Engineer: The target is the DksA C4-type domain-containing protein from Streptomyces, perhaps only one domain of it: MSESGGISDLDKNRALADWLEWQLRRTRNRIRELEIKERQERHGDERAQAEQSWKIQPKHSGGTATLHRGGCTLSPQLGFISREEAIIALNEPDIEACRICHPEEGLRVA
The starting binder is a nanobody, numbered straight along its chain: QVQLVESGGGLVQAEGSLRLSCLVSGDISTAPIMGWYRQAPGKQREFVARIFSSGVKQYADSVRGRFTISKDNSKKTLYLQMGSLQPEDTAVYYCRLTNGGEYWGQGTQVTVSS

Computed backbone of the complex, before any changes:
Amino acid sequence: MSESGGISDLDKNRALADWLEWQLRRTRNRIRELEIKERQERHGDERAQAEQSWKIQPKHSGGTATLHRGGCTLSPQLGFISREEAIIALNEPDIEACRICHPEEGLRVA
Amino acid sequence: QVQLVESGGGLVQAEGSLRLSCLVSGDISTAPIMGWYRQAPGKQREFVARIFSSGVKQYADSVRGRFTISKDNSKKTLYLQMGSLQPEDTAVYYCRLTNGGEYWGQGTQVTVSS
Repeated sequence: MSESGGISDLDKNRALADWLEWQLRRTRNRIRELEIKERQERHGDERAQAEQSWKIQPKHSGGTATLHRGGCTLSPQLGFISREEAIIALNEPDIEACRICHPEEGLRVA
Repeated sequence: QVQLVESGGGLVQAEGSLRLSCLVSGDISTAPIMGWYRQAPGKQREFVARIFSSGVKQYADSVRGRFTISKDNSKKTLYLQMGSLQPEDTAVYYCRLTNGGEYWGQGTQVTVSS
């Protein structure tokens, strides 16, 4: 009478649980890697978009406006206008360019 | 090559309303910026409102909530709806269009009596 079939159902389920735990750790690590890659891609896309967009911030007093690059942190993410509108906006008597982000440098005509 | 003619000014009592119109001799559908400025006696011309071709609108703090800028491309007309008018709003109102050149109307007088 052999004991060669001596792996119990308990032992089989313990081994399965260990393998599943190992697979779960591998999958979680891969998810972490993919999240990092997606975050890096989003930051790159956001930076590129910000450098090719402009926004107009109204002043709270004085009734004038400031032109910013889209990525400028000195103004909210509102009032986005096209490049063509931004070029023309610098001709308005009450619109000024932001002294920090220098939006006029991005408006040079190619 | 572009001409602007303002109309709709006049005398109105305080808290009253007026609508200014600016008729443009050319197409306005692609004009990047159109707007209104005003000049009271003895003061410098000041910004009132503007509209970008993108649809973005801006207002001076002194008129925000009371004035509304709009345009009708088919009628080639820029509007300024003025509500809750006060004596301080008394001025000559000028229409402006900017598209590479800059154009001004001759102005329309708005007088708000107390």
What does the site look like?

Analyst: On the target, a helix offers Glu84, Glu85, Ile88 and Ala89. Beside it lie strand residues Ile56, Pro58, Ala65 and Ile95, and loops that include Gly79, Phe80, Ile81, Glu92, Pro93 and Asp94. So the surface mixes greasy patches with negative charge. The structures here are modelled, and the verdicts on each mutation are computed too; no binding has been measured.

Engineer: How does the starting binder sit there?

Analyst: In the model, CDR1 places Pro32 and Ile33 against the target's helix. In CDR2, Phe52 and Val56 cover Ile81 and its neighbors, Ser53 and Ser54 hydrogen-bond to Glu85, and Arg50 forms salt bridges with Glu92 and Asp94. In CDR3, Arg96 pairs with Glu92, and Thr98 touches Ile88 and hydrogen-bonds to Glu92. This is the first parent.

Engineer: The first step changes CDR3 twice: Thr98 to Met and Gly100 to Tyr. What happens?

Analyst: The pair is computed to be unfavorable, so the parent stays. Thr98 had its contacts with Ile88 and Glu92, while Gly100 only grazed Ile88. With both mutations, the model no longer places the binder with confidence. Met98 cannot replace the threonine's hydrogen bond, which may contribute, but the larger Tyr100 came along with it.

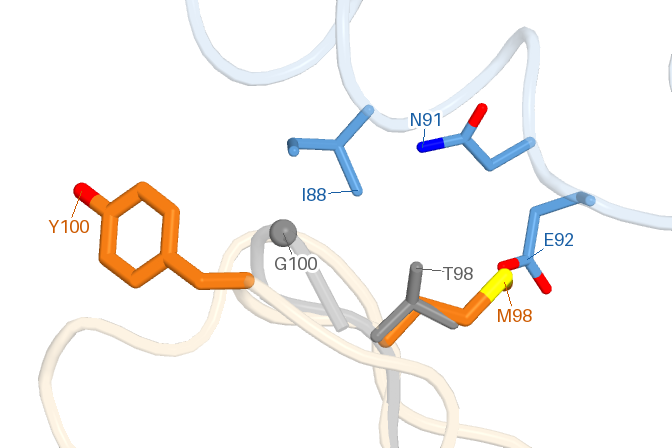
Thr98 to Met and Gly100 to Tyr, laid onto the earlier pose, with old side chains gray, new ones orange, and target residues Ile88, Asn91 and Glu92 blue. In every panel, a dashed line is a polar contact in that particular model; the text counts only contacts that most of the models share.

Engineer: Next, Ser54 to Trp in CDR2 with Arg96 to Ile in CDR3?

Analyst: That is computed to be strongly unfavorable, and the parent is unchanged. Ser54 bonded to Glu85 through both backbone and side chain; Arg96 held Glu92 by a salt bridge and also reached the backbone of Asn91. No trustworthy placement remains. Ile96 has no charge to offer Glu92, a likely part of the loss, though bulky Trp54 could matter as well.

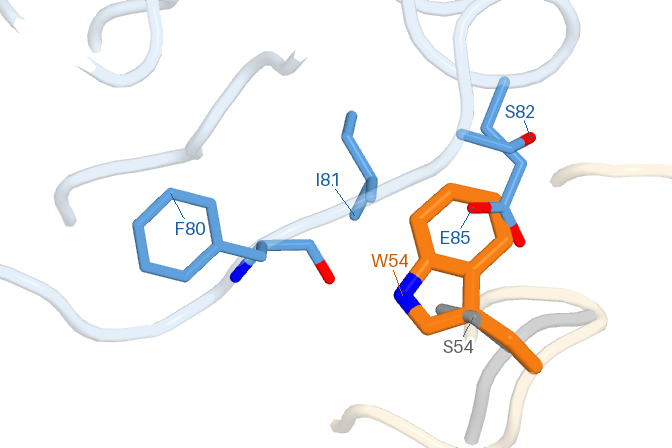
Ser54 to Trp, laid onto the earlier pose, with target residues Phe80, Ile81, Ser82 and Glu85.

Engineer: And Ser53 to Tyr, together with Arg96 to Met?

Analyst: Strongly unfavorable, as computed, so the parent stands. Ser53, in CDR2, also made backbone and side-chain hydrogen bonds to Glu85, and Arg96 had the same role as before. The predicted pose is again lost. Met96 is uncharged, which probably hurts beside Glu92, but Tyr53 is not tested separately.

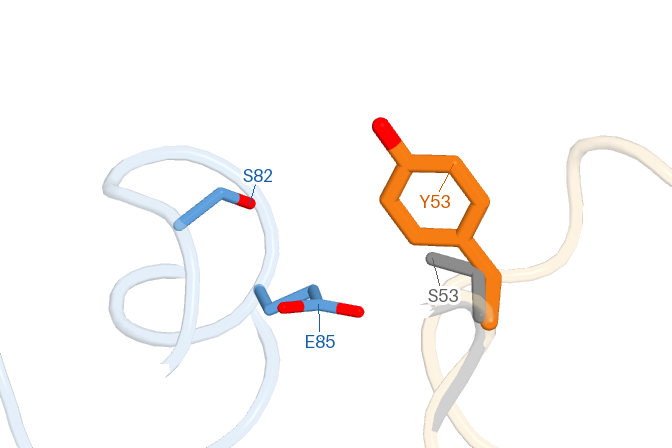
Ser53 to Tyr, laid onto the earlier pose, with target residues Ser82 and Glu85.

Engineer: What if both arginines become tyrosine, Arg50 to Tyr and Arg96 to Tyr?

Analyst: This double mutation is computed to be strongly unfavorable; the parent does not change. Arg50, in CDR2, paired with Glu92 and Asp94 and lay against Ile95, while Arg96 paired with Glu92. The model cannot settle on a pose without them. Presumably the acidic loop is left without its positive partners.

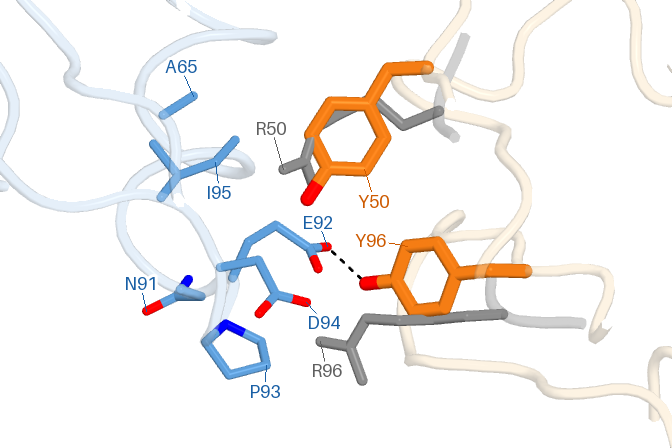
Arg50 to Tyr and Arg96 to Tyr, with target residues Ala65, Asn91, Glu92, Pro93, Asp94 and Ile95.

Engineer: Now Gln58 to Asn at the end of CDR2, with Gly100 to Thr in CDR3.

Analyst: Together they are computed to be favorable, and the design carrying both becomes the parent. Yet the contacts do not say why. Asn58 touches Ile56 less than Gln58 did, and Thr100 only grazes Ile88, like the glycine. Elsewhere, Thr98 gains contact with Glu92, while Arg96 gives up its bond to the Asn91 backbone and some packing on Glu92.

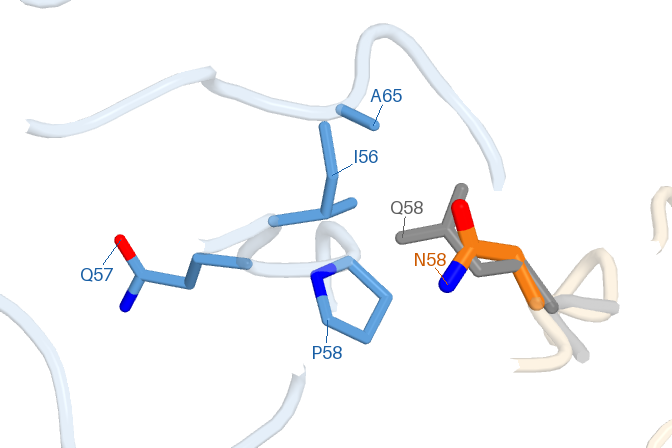
Gln58 to Asn, with target residues Ile56, Gln57, Pro58 and Ala65.

Engineer: From that parent, Pro32 to Tyr in CDR1 and Lys57 to Ile in CDR2?

Analyst: This pair, too, is computed to be favorable and is carried forward. Pro32 lay against Glu84, Glu85 and Ile88; Tyr32 makes only light contact with the last two. Neighboring Ala31 picks up Glu84. Residue 57 has no steady target contact before or after. The gain is therefore not explained by added contact, and neither mutation can claim it alone.

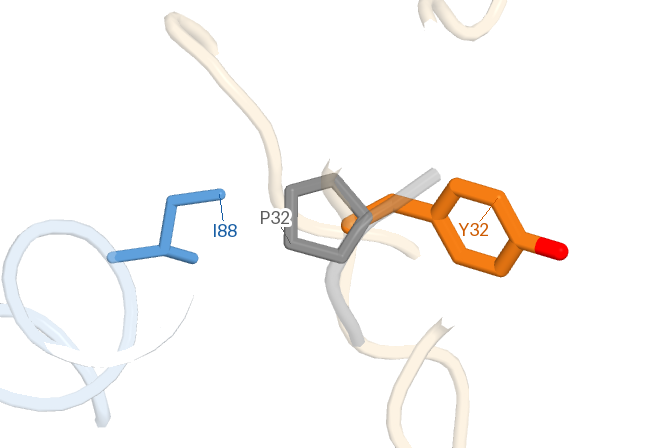
Pro32 to Tyr, with the old binder laid onto the new pose and target residue Ile88.

Engineer: Then Arg50 to His and Gly55 to Tyr, both in CDR2?

Analyst: Computed to be strongly unfavorable; the parent remains. In this parent, Arg50 rests against Ile95 near the acidic loop, and Gly55 has no steady contact. The predicted placement falls apart with both changed. Histidine is smaller and less reliably charged than arginine, a plausible weakness here, but Tyr55 adds bulk at the same time.

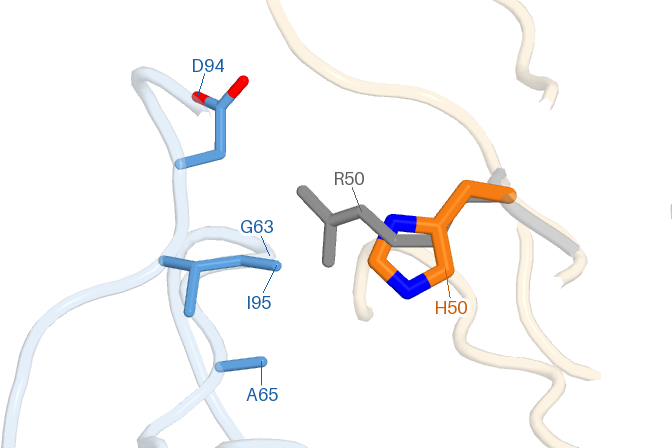
Arg50 to His, laid onto the earlier pose, with target residues Gly63, Ala65, Asp94 and Ile95.

Engineer: How about Phe52 to Leu in CDR2 and Asn99 to Phe in CDR3?

Analyst: The result is computed to be strongly unfavorable, leaving the parent in place. Phe52 fills a patch formed by Ile56, Ile81 and Glu85, whereas Asn99 only brushes Ile88. No dependable pose survives. Leucine is greasy but lacks the broad aromatic ring, which may leave the patch less well covered; Phe99 could also be disruptive.

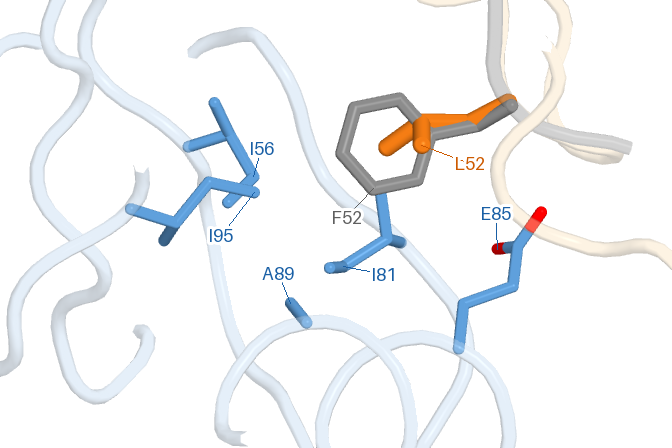
Phe52 to Leu, laid onto the earlier pose, with target residues Ile56, Ile81, Glu85, Ala89 and Ile95.

Engineer: And Phe52 to Leu again, now with Ser54 to Ile?

Analyst: Again, strongly unfavorable by computation, and the parent holds. This time the pose survives. Leu52 keeps all three of the phenylalanine's contacts, and Ile54 keeps the backbone bond to Glu85 while adding packing on Ile81 and Glu85. Asn58 also gains Pro58. Only the Ser54 side-chain bond disappears, so the contacts do not account for so large a drop.

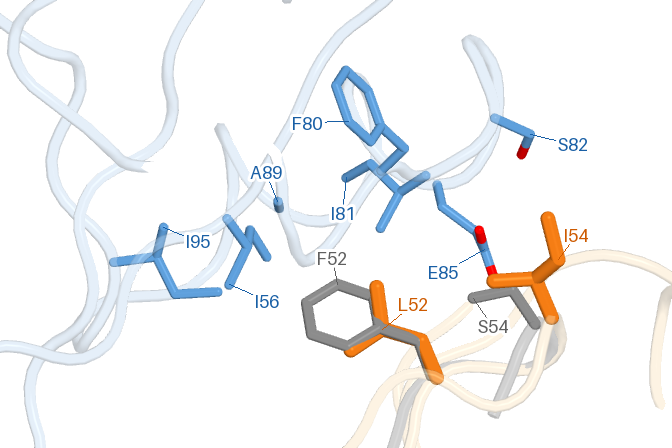
Phe52 to Leu and Ser54 to Ile, with target residues Ile56, Phe80, Ile81, Ser82, Glu85, Ala89 and Ile95.

Engineer: What about Ser54 to Asn with Gly55 to Lys?

Analyst: That combination is computed to be unfavorable, and the parent stays. Ser54 loses both its bonds to Glu85 on becoming Asn54, whose side chain instead bonds to the backbone of Phe80. Lys55 finds no steady partner, and Tyr37 loses its packing on Asp94. The larger Asn54 perhaps fits less well close to Glu85.

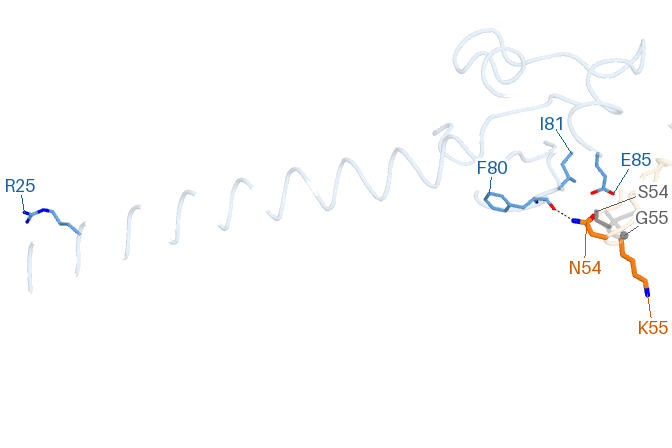
Ser54 to Asn and Gly55 to Lys, with target residues Arg25, Phe80, Ile81 and Glu85.

Engineer: Tyr32 to Val in CDR1, plus Asn99 to Arg in CDR3?

Analyst: Here the pair is computed to be unfavorable, so Tyr32 and Asn99 are kept. Val32 actually packs more fully, on Glu84, Glu85 and Ile88, and Tyr37 gains a hydrogen bond to Glu92. Against that, Ala31 loses Glu84 and Thr98 loses its packing on Glu92. Arg99 merely grazes Ile88, as Asn99 did. These mixed changes do not settle the cause.

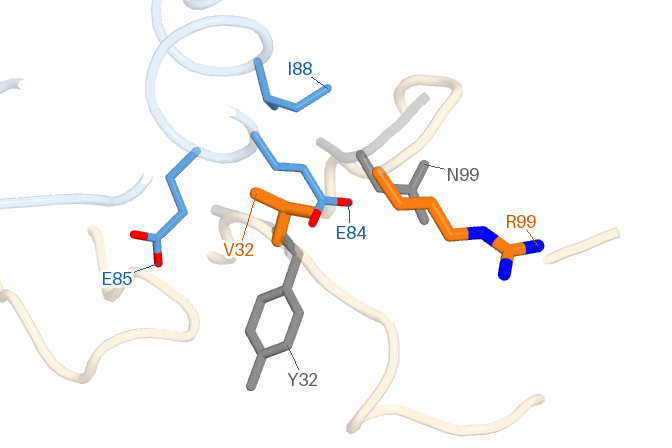
Tyr32 to Val and Asn99 to Arg, with target residues Glu84, Glu85 and Ile88.

Engineer: Next come two trims, Ser54 to Gly and Thr98 to Ser.

Analyst: They are computed to be favorable as a pair, and the design with both is the new parent. Gly54 keeps the backbone bond to Glu85 but has no side chain to make the second. Ser98 keeps the hydrogen bond to Glu92 and drops the threonine's packing on Ile88 and Glu92. Less bulk may suit this close contact, though the contacts themselves show only losses.

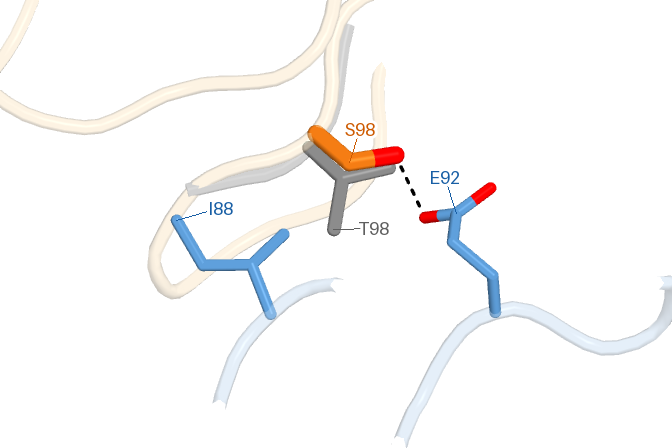
Thr98 to Ser, with target residues Ile88 and Glu92.

Engineer: From there, Ile33 to Val in CDR1 and Ser53 to His in CDR2?

Analyst: Strongly unfavorable is the computed verdict, and the parent is retained. Val33 still meets Ile88 but no longer Ala89, in keeping with its shorter side chain. His53 keeps only its backbone bond to Glu85. Tyr37 and Phe47 gain packing on Pro93 and Asp94, respectively, without rescuing the design. The two losses cannot be weighed separately.

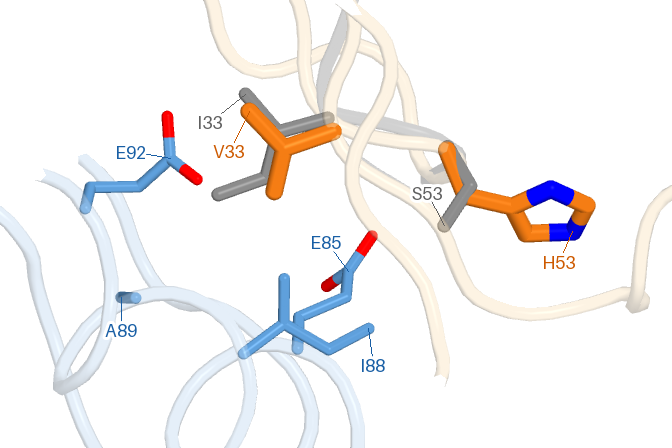
Ile33 to Val and Ser53 to His, with target residues Glu85, Ile88, Ala89 and Glu92.

Engineer: Arg50 to Tyr once more, this time with Arg96 to Glu?

Analyst: It is computed to be strongly unfavorable, and the parent is untouched. Arg50 had a salt bridge with Asp94 and packing on Ile95; Arg96 had its salt bridge with Glu92. The model finds no convincing pose for the variant. Glu96 would set negative charge against negative charge, a probable source of repulsion.

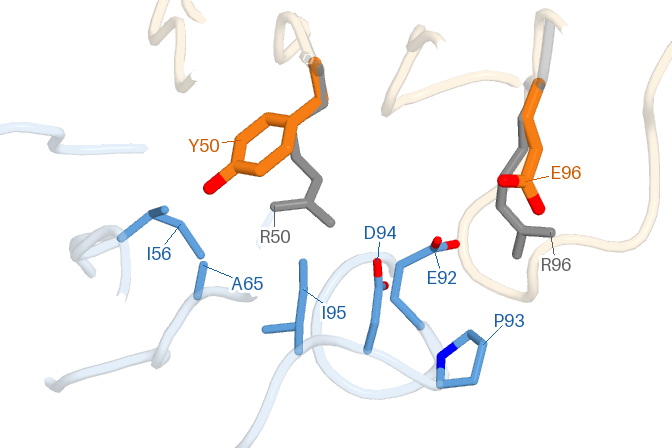
Arg50 to Tyr and Arg96 to Glu, laid onto the earlier pose, with target residues Ile56, Ala65, Glu92, Pro93, Asp94 and Ile95.

Engineer: Val56 to Ser in CDR2, with Ser98 to Asp in CDR3?

Analyst: By computation this is strongly unfavorable; the parent carries on. Val56 covers Gly79 and Ile81, and Ser98 hydrogen-bonds to Glu92. Neither contact can be traced afterwards, because the pose is no longer confident. A polar Ser56 suits a greasy patch poorly, and Asp98 brings a negative charge near Glu92; either could be to blame.

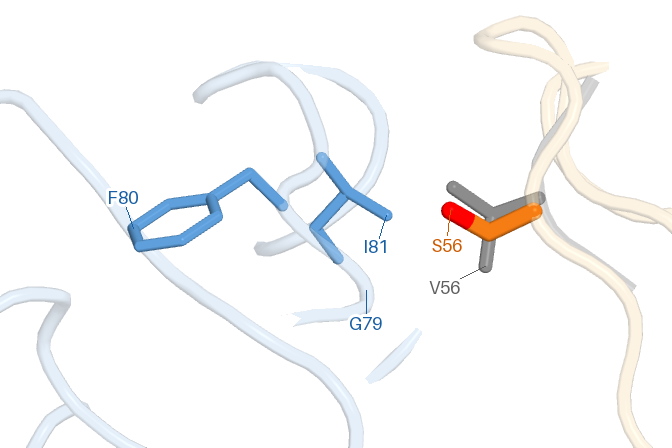
Val56 to Ser, laid onto the earlier pose, with target residues Gly79, Phe80 and Ile81.

Engineer: And Ser53 to Thr beside Gly54 to Ala, both in CDR2?

Analyst: The pair is computed to be unfavorable, and the parent keeps Ser53 and Gly54. Both backbone bonds to Glu85 persist. Thr53 gains packing on Glu85 but loses the serine's side-chain bond. Each mutation adds a little bulk, which may be unwelcome so close to the helix.

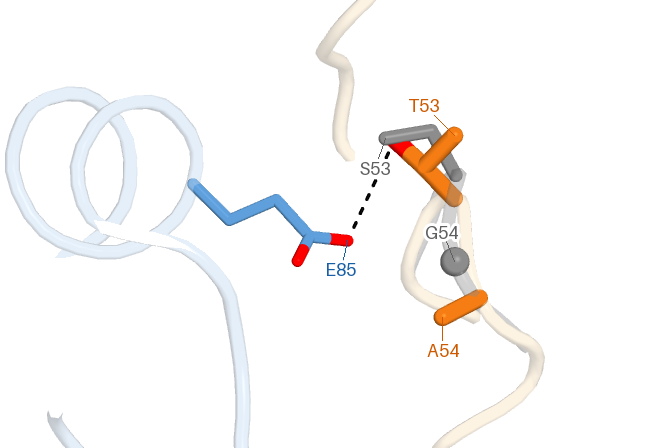
Ser53 to Thr and Gly54 to Ala, with target residue Glu85.

Engineer: That completes the steps. Which design is best overall?

Analyst: The parent from the Ser54 to Gly and Thr98 to Ser step. Relative to the start, it carries Tyr32, Gly54, Ile57, Asn58, Ser98 and Thr100, and is computed to be strongly favorable, with moderate confidence in its interface. Its sequence is: QVQLVESGGGLVQAEGSLRLSCLVSGDISTAYIMGWYRQAPGKQREFVARIFSGGVINYADSVRGRFTISKDNSKKTLYLQMGSLQPEDTAVYYCRLSNTGEYWGQGTQVTVSS

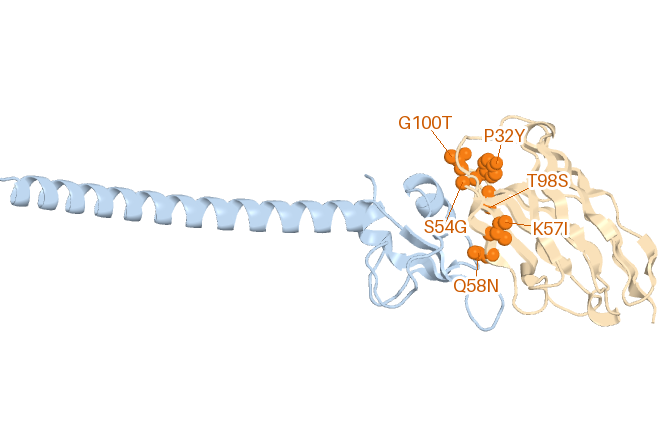
The whole final complex, with the target pale blue, the binder pale orange, and side chains that differ from the start shown as orange spheres.

Engineer: What does this target want from a binder?

Analyst: The predictions favor positive charge facing the acidic loop: Arg96 toward Glu92 and Arg50 toward Asp94. Every replacement tried at either position is strongly unfavorable, though always alongside another mutation.

They also favor greasy side chains over the hydrophobic patches: Phe52 on Ile56 and Ile81, Val56 on Gly79 and Ile81, and Ile33 on Ile88 and Ala89. Leucine at 52, serine at 56 and valine at 33 all appear in losing pairs.

Near Glu85, small is the safer choice: Ser53, which bonds through backbone and side chain, and Gly54, which needs only its backbone. Ser98 suits Glu92 as a small, polar, uncharged partner; Met or Asp there came with losses.

Tyr32, Ile57, Asn58 and Thr100 arrived in favorable pairs, but their contacts are light or absent, so their individual value stays open. What to avoid is negative charge facing Glu92, bulk beside Glu85, and the assumption that more contacts mean a better design.